Interviewer: What chemical problem does this site pose for an antibody?

Designer: The target, a carrier domain-containing protein from Desulfovibrionaceae, presents a largely helical surface where leucines, isoleucines and methionines lie among charged side chains. A binder has to cover the oily parts without stripping water from charges it cannot pair. Every structure and binding effect discussed here is computed rather than measured.

Interviewer: The target sequence is: MKELEELKSRLRNCLHTILELEPDLDDIELSHDLRDEFGMLKMLIERINEMELVEDDVARIESATVSFLEELQLPMSHVKVAAERRRFLQ

The starting antibody Fv is: VH: EVQLQQSGAELVKAGASVKLSCPASGLRLGIYFLHWVKQRPEQGLEWIGRILLVFRDTKFDPKFQGKATITADTSSNTAYLQLSSLTSEDTAVYYCARQTLSHFKYWGQGTTLTVSS VL: DIQMTQSSSSFSVSLGDRVTITCKATEDIDNNLAWYQQKPGSAPRLLISGASNLHTGVPSRFSGSGSGKDYTLSITSLQTEDVATYYCQQADPDSATFGGGTKLEIK

The two are predicted to dock like this:
Amino acid sequence: MKELEELKSRLRNCLHTILELEPDLDDIELSHDLRDEFGMLKMLIERINEMELVEDDVARIESATVSFLEELQLPMSHVKVAAERRRFLQ
Amino acid sequence: EVQLQQSGAELVKAGASVKLSCPASGLRLGIYFLHWVKQRPEQGLEWIGRILLVFRDTKFDPKFQGKATITADTSSNTAYLQLSSLTSEDTAVYYCARQTLSHFKYWGQGTTLTVSS
Amino acid sequence: DIQMTQSSSSFSVSLGDRVTITCKATEDIDNNLAWYQQKPGSAPRLLISGASNLHTGVPSRFSGSGSGKDYTLSITSLQTEDVATYYCQQADPDSATFGGGTKLEIK
């Protein structure tokens, strides 16, 4: 009960961190696949309350998010992206 | 035109199992549905099931419960369809497709499976 | 589960014809409907999403319409390359289902 709500909160925070970067990526050419993935992110956030989550599920998306943020940092010189990465890793 | 490179044709004996593969790159986060679709010779499209890649969560058409298993390996960026206890009814082309919101946007070229007696 | 029915399995058509293909769902699917074209030996190709949204690169002679349970795909001024089988689909990711297909054949 409390554990499930904590997992949902972690997942929601993770996905919102990624979505907050979307406007900052306007000046970088993104693949069509990445733009499609942002659309799916928005849908997933709306479905979080309906999800049954376990620790492994959330840890996997958190790890993928860290990798995503690290990759974006290489093609972008952007202080906001670096700050979000550090906060997420804490 | 074809965006998903599926594994090559298979010829297998009845009673055996087969495992077909399709690219399942994470697109960084793996937040998409990857579907498998069956088409027997001269027949229509049948939905088998799908996996939500990031959570490895699967759903199947009831007709394929117990026949089909869908898995994914994120380290190799590959999704798999396993079919068990093969019969001549399993002879078909098997497509993978990636769903974007309300439609299957990307399709594989299809893998032909032939089940021999 | 939602079933999708295409009432005609085939049409005999002539070049230049206007062709209308219908698709009916057993439940209201709120325009969550896609149309695909398939030629022999090839994978299906998306034509229409969301009942009426033409996919990039699809000729404007294709159009989709409908709501609720009843949907149509229209082809105006049929071309040789339009001879194919057409499938409707409701794309619920937990139970996607296809119509039985409608094959266009030249008279």
């Amino acid at each position: 009960m409390k554990e499930l709500e904590e997992l949902k909160s972690r997942l929601r925070n993770c996905l919102h961190t990624i979505l907050e970067l979307e406007p900052d990526l306007d000046d970088i050419e993104l693949s069509h696949d990445l733009r499609d993935e942002f659309g799916m992110l928005k849908m997933l956030i709306e479905r979080i309350n309906e999800m049954e989550l376990v620790e492994d599920d959330v840890a996997r998306i958190e790890s993928a998010t860290v990798s995503f943020l690290e990759e974006l940092q290489l093609p972008m010189s952007h202080v906001k992206v670096a700050a979000e990465r550090r906060r997420f890793l804490q | 035109e074809v965006q998903l490179q599926q594994s090559g044709a298979e010829l297998v004996k009845a009673g055996a199992s087969v495992k077909l593969s399709c690219p399942a790159s994470g697109l960084r986060l793996g937040i998409y549905f990857l579907h498998w679709v069956k088409q027997r010779p001269e027949q229509g499209l049948e939905w088998i099931g799908r996996i939500l890649l990031v959570f490895r969560d699967t759903k199947f058409d009831p007709k394929f419960q117990g026949k089909a298993t869908i898995t994914a390996d994120t380290s190799s960026n590959t999704a798999y369809l396993q079919l068990s206890s093969l019969t001549s009814e399993d002879t078909a082309v098997y497509y993978c497709a990636r769903q974007t919101l309300s439609h299957f946007k990307y399709w594989g070229q299809g893998t032909t499976l032939t089940v021999s007696s | 589960d939602i079933q999708m029915t295409q009432s005609s399995s085939s049409f005999s058509v002539s070049l230049g014809d206007r062709v209308t293909i219908t698709c009916k769902a057993t439940e209201d699917i709120d325009n969550n409907l896609a149309w695909y074209q398939q030629k022999p030996g090839s994978a299906p190709r998306l034509l229409i999403s969301g009942a009426s949204n033409l996919h990039t690169g699809v000729p404007s002679r294709f159009s989709g319409s409908g709501s609720g349970k009843d949907y149509t795909l229209s082809i105006t001024s049929l071309q040789t390359e339009d001879v194919a089988t057409y499938y409707c689909q409701q794309a619920d990711p937990d139970s996607a289902t296809f119509g039985g297909g409608t094959k266009l054949e030249i008279k």

Binder residues carry HC or LC, for heavy or light chain, and unprefixed residues are the target's. Numbering is sequential along each chain.

HC K105, in CDR-H3, forms a salt bridge with D36. Would HC K105L make the binder better?

Designer: Probably not; predicted binding looks about the same. Leucine makes no lasting contact, which suggests that the bridge contributes little in this design. The starting design remains the incumbent, the best so far.

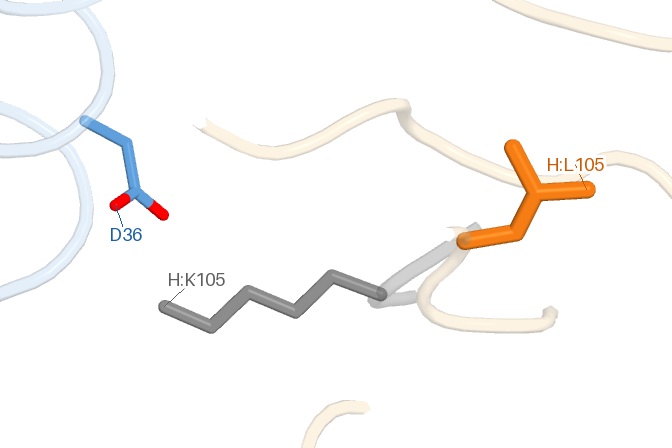
HC K105L beside target D36, with the old side chain gray, the new one orange and target residues blue. These views use one predicted model apiece and draw its polar contacts as dashes; the description keeps to bonds found in a majority of the models.

Interviewer: In CDR-H1, HC L29 rests against E37 and A64, and its backbone hydrogen-bonds to E37. Tell me whether HC L29K affects binding.

Designer: It seems to: predicted binding weakens. The variant cannot be placed reliably on the target. Although E37 is acidic, the surroundings are largely hydrophobic, so burying a charge may be the cost.

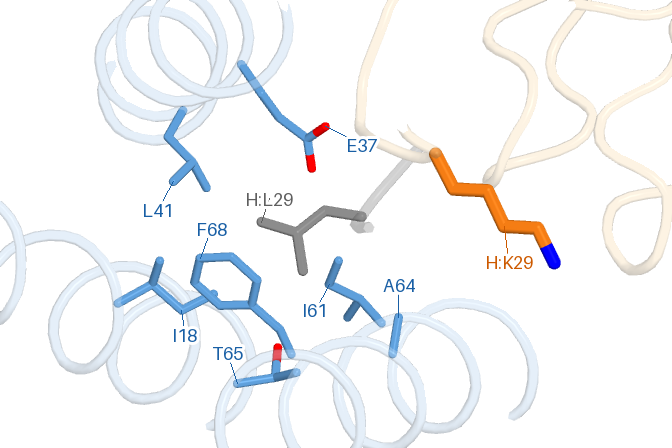
HC L29K, overlaid on the earlier pose, among target I18, E37, A64 and F68.

Interviewer: HC R98, in CDR-H3, pairs with the charge of D33. True or false: HC R98K would cost some binding.

Designer: True, binding is predicted to drop, and the new contacts are uncertain. Lysine keeps the charge, so arginine's reach and its broad hydrogen-bonding tip may be what matters.

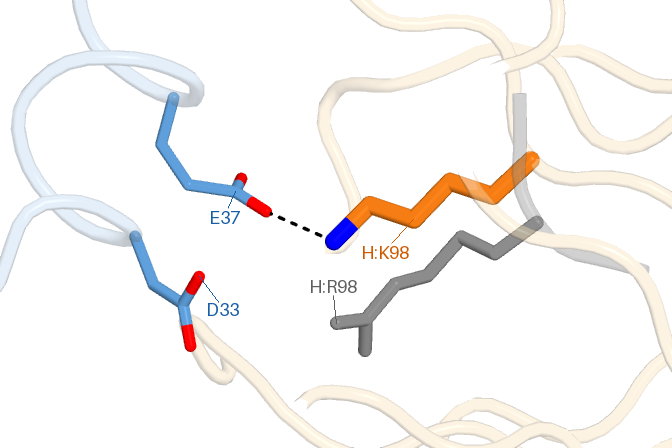
HC R98K with target D33 and E37.

Interviewer: HC R56, in CDR-H2, sits near another positive charge, R60. Would HC R56W improve the binder?

Designer: Probably not; the prediction looks worse, with no dependable bound arrangement. Removing a repulsion sounds helpful, but a bulky indole may fit poorly at this polar spot.

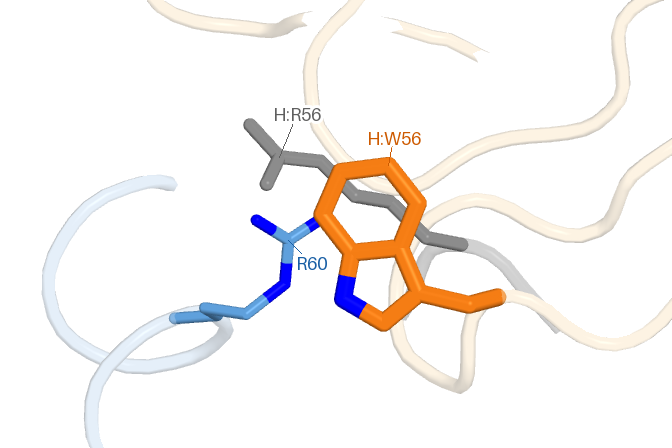
HC R56W with target R60.

Interviewer: HC L29 lies against E37 and A64. HC F55, in CDR-H2, contacts L11, L44, M51, L53 and D57, and HC Y106, in CDR-H3, hydrogen-bonds to D33. Tell me whether HC L29V+F55L+Y106S affects binding.

Designer: It doesn't appear to in the prediction, so the incumbent stays. Valine meets F68 but gives up the backbone bond to E37, leucine contacts M51, L53, D57 and I61, and serine lets go of D33. Framework residue HC T74 reaches R60, while HC I31 leaves M40. Gains and losses may cancel.

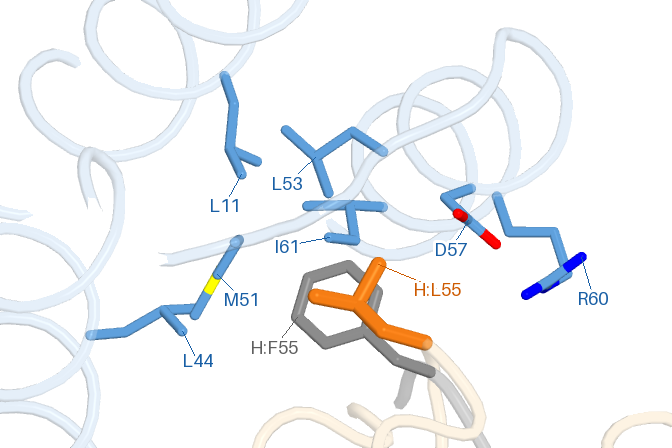
HC F55L among target L11, L44, M51, L53, D57 and I61.

Interviewer: HC F33, in CDR-H1, leans on M40, HC R56 is near R60, and HC K105 pairs with D36. True or false: HC F33L+R56K+K105Y would cost some binding.

Designer: True, the model loses binding. It settles on no trustworthy complex, so contacts cannot explain the loss, and no single change can take the blame.

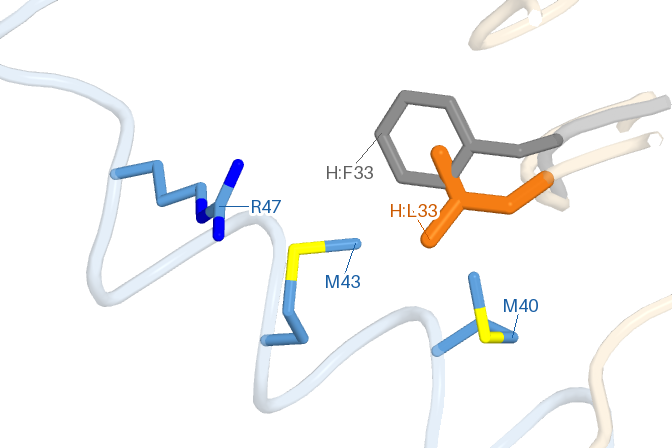
HC F33L with target M40, M43 and R47.

Interviewer: In CDR-H1, HC G26 has no regular partner and HC G30 grazes E37. LC D94, in CDR-L3, forms a salt bridge with R47. Would HC G26T + HC G30Y + LC D94Y make the binder better?

Designer: Probably not; modelled binding looks worse, and the placement is uncertain. Tyrosine cannot supply the charge that pairs with R47, and replacing glycines may strain the loop. Either could contribute.

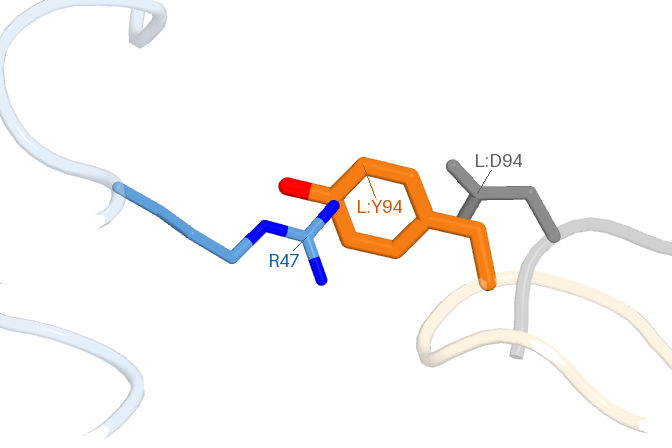
LC D94Y, overlaid on the earlier pose, beside target R47.

Interviewer: HC L101, in CDR-H3, only brushes G39 and M40. Tell me whether HC L101F affects binding.

Designer: It seems to: computed binding weakens. There is no reliable structure to inspect, but a rigid ring may be too large so close to the target helix.

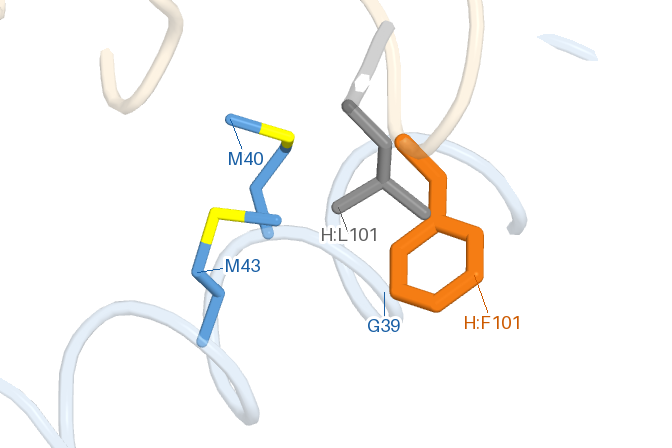
HC L101F with target G39, M40 and M43.

Interviewer: In CDR-H1, HC L27 touches D33 and HC R28 forms a salt bridge with E71. HC F55 occupies the patch around M51 and L53. True or false: HC L27Y+R28V+F55Y would cost some binding.

Designer: True, a loss is predicted, with the geometry left unresolved. The set removes a charge pair and brings a hydroxyl to a mostly oily patch. Both are plausible costs, but this trial cannot separate them.

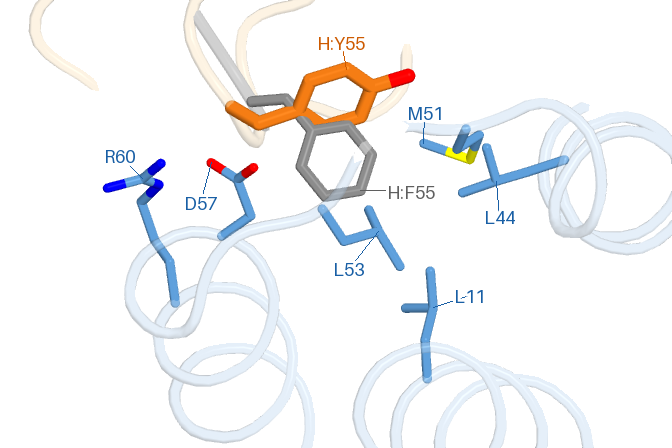
HC F55Y, overlaid on the earlier pose, among target L11, L44, M51 and L53.

Interviewer: HC L27 and HC R98 both meet D33, and HC G30 skims E37. Would HC L27I+G30K+R98N improve the binder?

Designer: Probably not; it is predicted to be worse, and its contacts are unclear. Losing the arginine could be enough, given the earlier lysine result, though the other changes may also hurt. The starting design is still the incumbent.

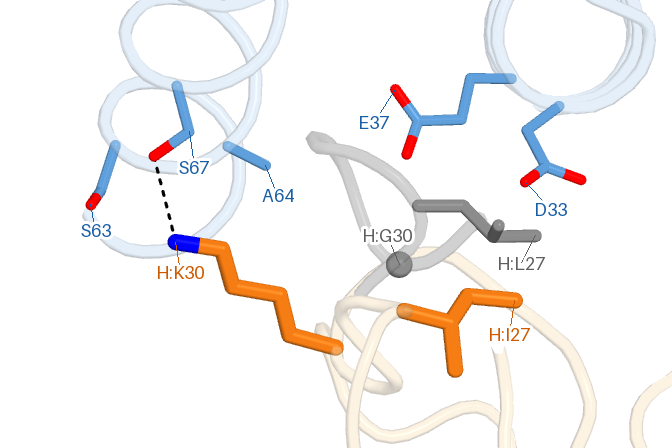
HC G30K and HC L27I with target D33, E37, S63, A64 and S67.

Interviewer: HC L29 contacts E37 and A64, HC T100 in CDR-H3 rests on D36, and LC P93 in CDR-L3 just reaches R47. Tell me whether HC L29I + HC T100V + LC P93L affects binding.

Designer: It seems to: predicted binding improves greatly, and this becomes the incumbent. Isoleucine keeps the backbone bond to E37 and now fits against I18 and F68. Valine stays on D36, and the new leucine lies along M43 and R47, though HC I31 loses M40. Better hydrophobic coverage is a likely reason, but the credit belongs to the set.

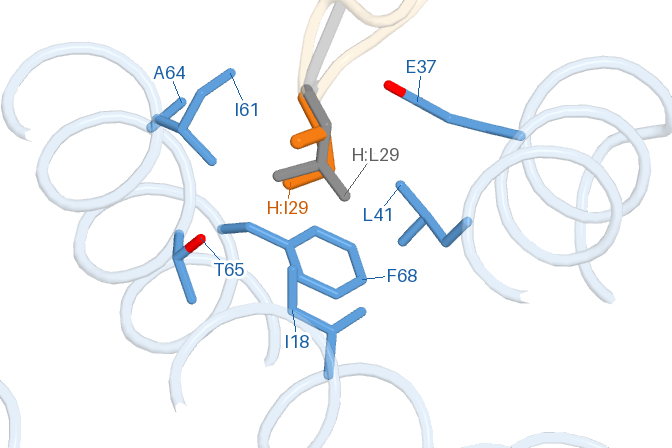
HC L29I among target I18, E37, A64 and F68.

Interviewer: In this incumbent, HC G26 lightly touches D33. True or false: HC G26N would cost some binding.

Designer: True, computed binding falls. Asparagine hydrogen-bonds to D33, and nearby residues gain contacts, but HC I29 loses F68 and HC Y106 loses its own bond to D33. The loop may rearrange at the expense of more useful interactions, so glycine stays.

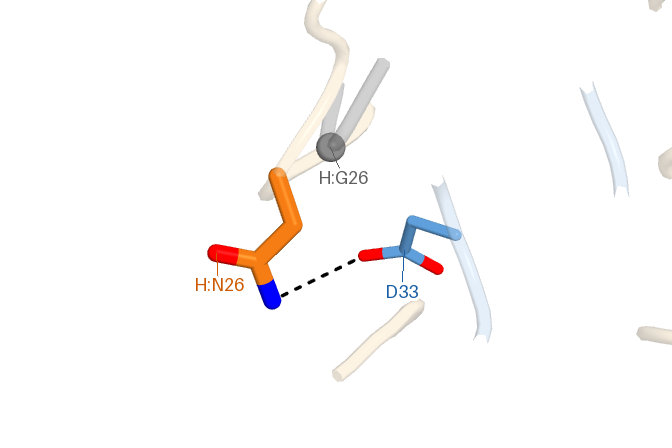
HC G26N with target D33.

Interviewer: LC L93 lies along M43 and R47. Would LC L93F make the binder better?

Designer: Probably not; the prediction looks worse. The ring keeps those partners and adds L44, and HC R50 is no longer near the like charge of R47. These contacts do not explain the decline. Leucine stays.

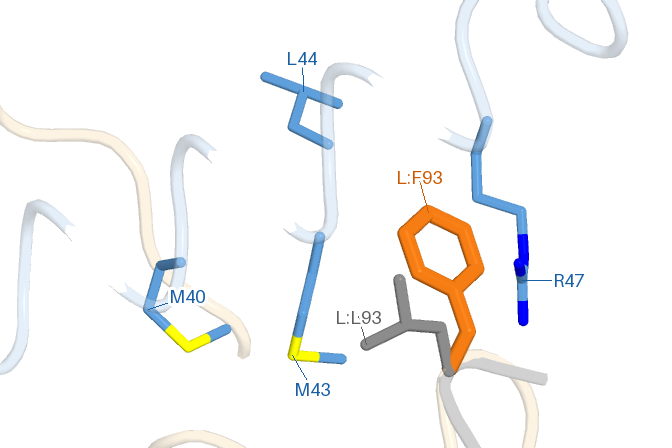
LC L93F with target M40, M43, L44 and R47.

Interviewer: HC L52, in CDR-H2, makes only glancing contact with L44 and M51. Tell me whether HC L52I affects binding.

Designer: It seems to: modelled binding improves, and the change is carried forward. Isoleucine touches the same residues just as lightly, while HC T74 gains a hydrogen bond to R60. Branching closer to the backbone may adjust how the loop sits, an indirect benefit.

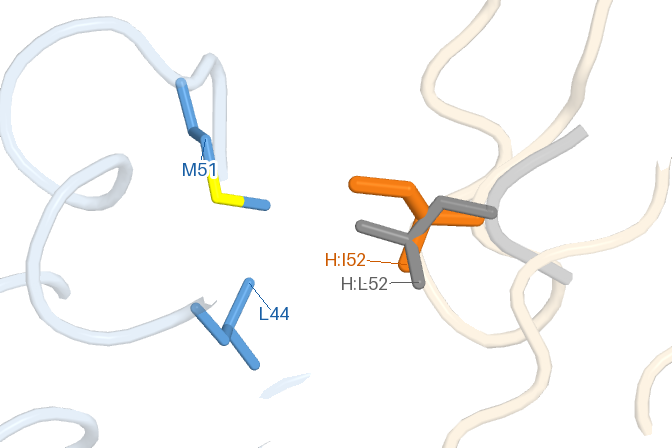
HC L52I with target L44 and M51.

Interviewer: HC R28 now hydrogen-bonds to S67, lies against F68 and pairs with E71. Its backbone bonds to E37, as does that of HC G30, and HC F33 covers M40 and L44. True or false: HC R28H+G30K+F33Y would cost some binding.

Designer: True, binding is expected to drop. Histidine contacts L34, E37 and F68 but gives up S67 and E71. Lysine loses the backbone bond to E37, and tyrosine keeps only M40. Although HC I29 gains L41, the thinner polar network probably matters more. The incumbent stands.

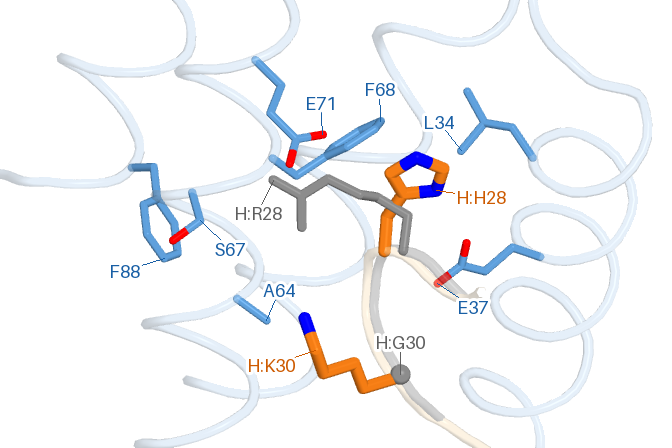
HC R28H and HC G30K with target L34, E37, S67, F68 and E71.

Interviewer: Take that arginine alone, with its links to E37, S67, F68 and E71. Would HC R28N improve the binder?

Designer: Probably not; predicted binding looks far worse. Asparagine scarcely reaches A64 and F68. HC G30 also loses its bond to E37, and HC R56 a salt bridge it has formed with D57, and new contacts elsewhere do not compensate. Arginine's length and charge seem to anchor the loop, and it stays.

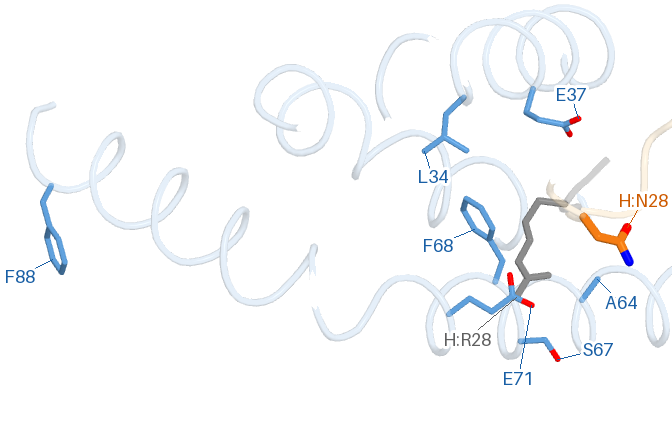
HC R28N with target E37, A64, S67, F68 and E71.

Interviewer: HC F33 sits against M40 and L44. Tell me whether HC F33V affects binding.

Designer: It seems to: computed binding improves, giving a new incumbent. Valine keeps both partners. HC I31 gains L15, HC I52 settles onto L44, and HC F55 trades L11 and D57 for I48, while HC V54 leaves I61. The smaller side chain may let its neighbours seat more snugly.

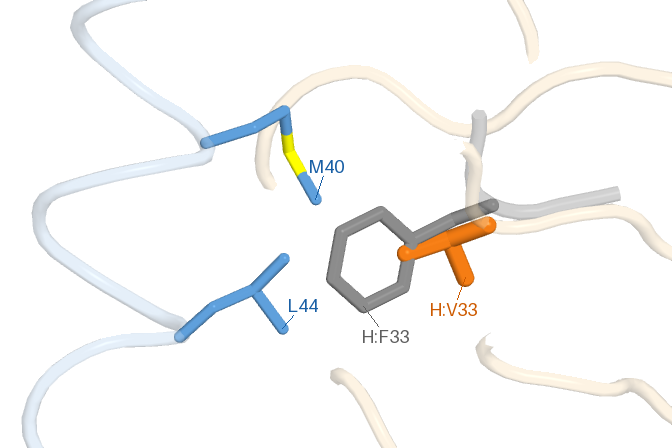
HC F33V with target M40 and L44.

Interviewer: HC F55 now rests on I48, M51 and L53. True or false: HC F55I would cost some binding.

Designer: True, and the predicted loss is large, so phenylalanine stays. Isoleucine keeps I48 and M51 and adds D57 and I61 but loses L53, while HC R28 loses its hold on S67. The different shape may shift the whole interface. Leucine is tolerated here in an earlier combination that keeps L53, so fit may matter more than aromaticity itself.

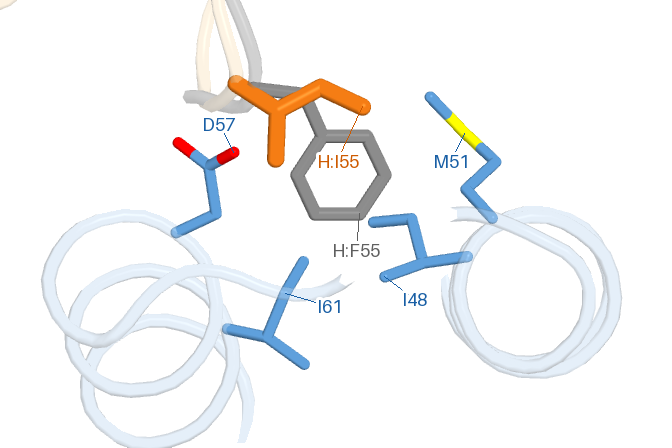
HC F55I, with the old binder overlaid on the new pose, among target I48, M51, D57 and I61.

Interviewer: Which design comes out best overall?

Designer: The one carrying HC L29I+F33V+L52I+T100V and LC P93L. It is predicted to bind far better than the start, with a confidently modelled interface. Its sequence is: VH: EVQLQQSGAELVKAGASVKLSCPASGLRIGIYVLHWVKQRPEQGLEWIGRIILVFRDTKFDPKFQGKATITADTSSNTAYLQLSSLTSEDTAVYYCARQVLSHFKYWGQGTTLTVSS VL: DIQMTQSSSSFSVSLGDRVTITCKATEDIDNNLAWYQQKPGSAPRLLISGASNLHTGVPSRFSGSGSGKDYTLSITSLQTEDVATYYCQQADLDSATFGGGTKLEIK

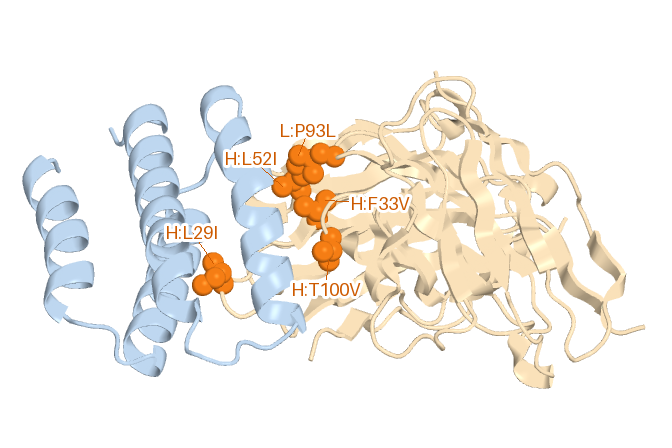
The final complex, with the target pale blue, the binder pale orange and side chains that differ from the start as orange spheres.

Interviewer: What does this target want from a binder?

Designer: The predictions favor well-fitted hydrophobic side chains across the helices: HC I29 against I18 and F68, HC I31 among L15, L41, L44 and I61, and LC L93 along M43, L44 and R47. Beside L44, they favor the branched HC V33 and HC I52, each supported by a single change. The patch at I48, M51 and L53 suits HC F55.

Around that core, they favor a long cation, HC R28, reaching S67 and E71, with the CDR-H1 backbone bonding to E37. Arginine is also preferred to lysine at HC 98. LC D94 keeps its pairing with R47, though its value is never isolated, and the bridge from HC K105 looks dispensable in the starting design.

They disfavor shortening HC 28, lysine at HC 29, isoleucine at HC 55, and the larger aromatics tried at HC 56, HC 101 and LC 93. Every variant that replaces HC G26 or HC G30 also fares worse, although most carry other changes. Here, added contacts alone are a poor guide to predicted binding.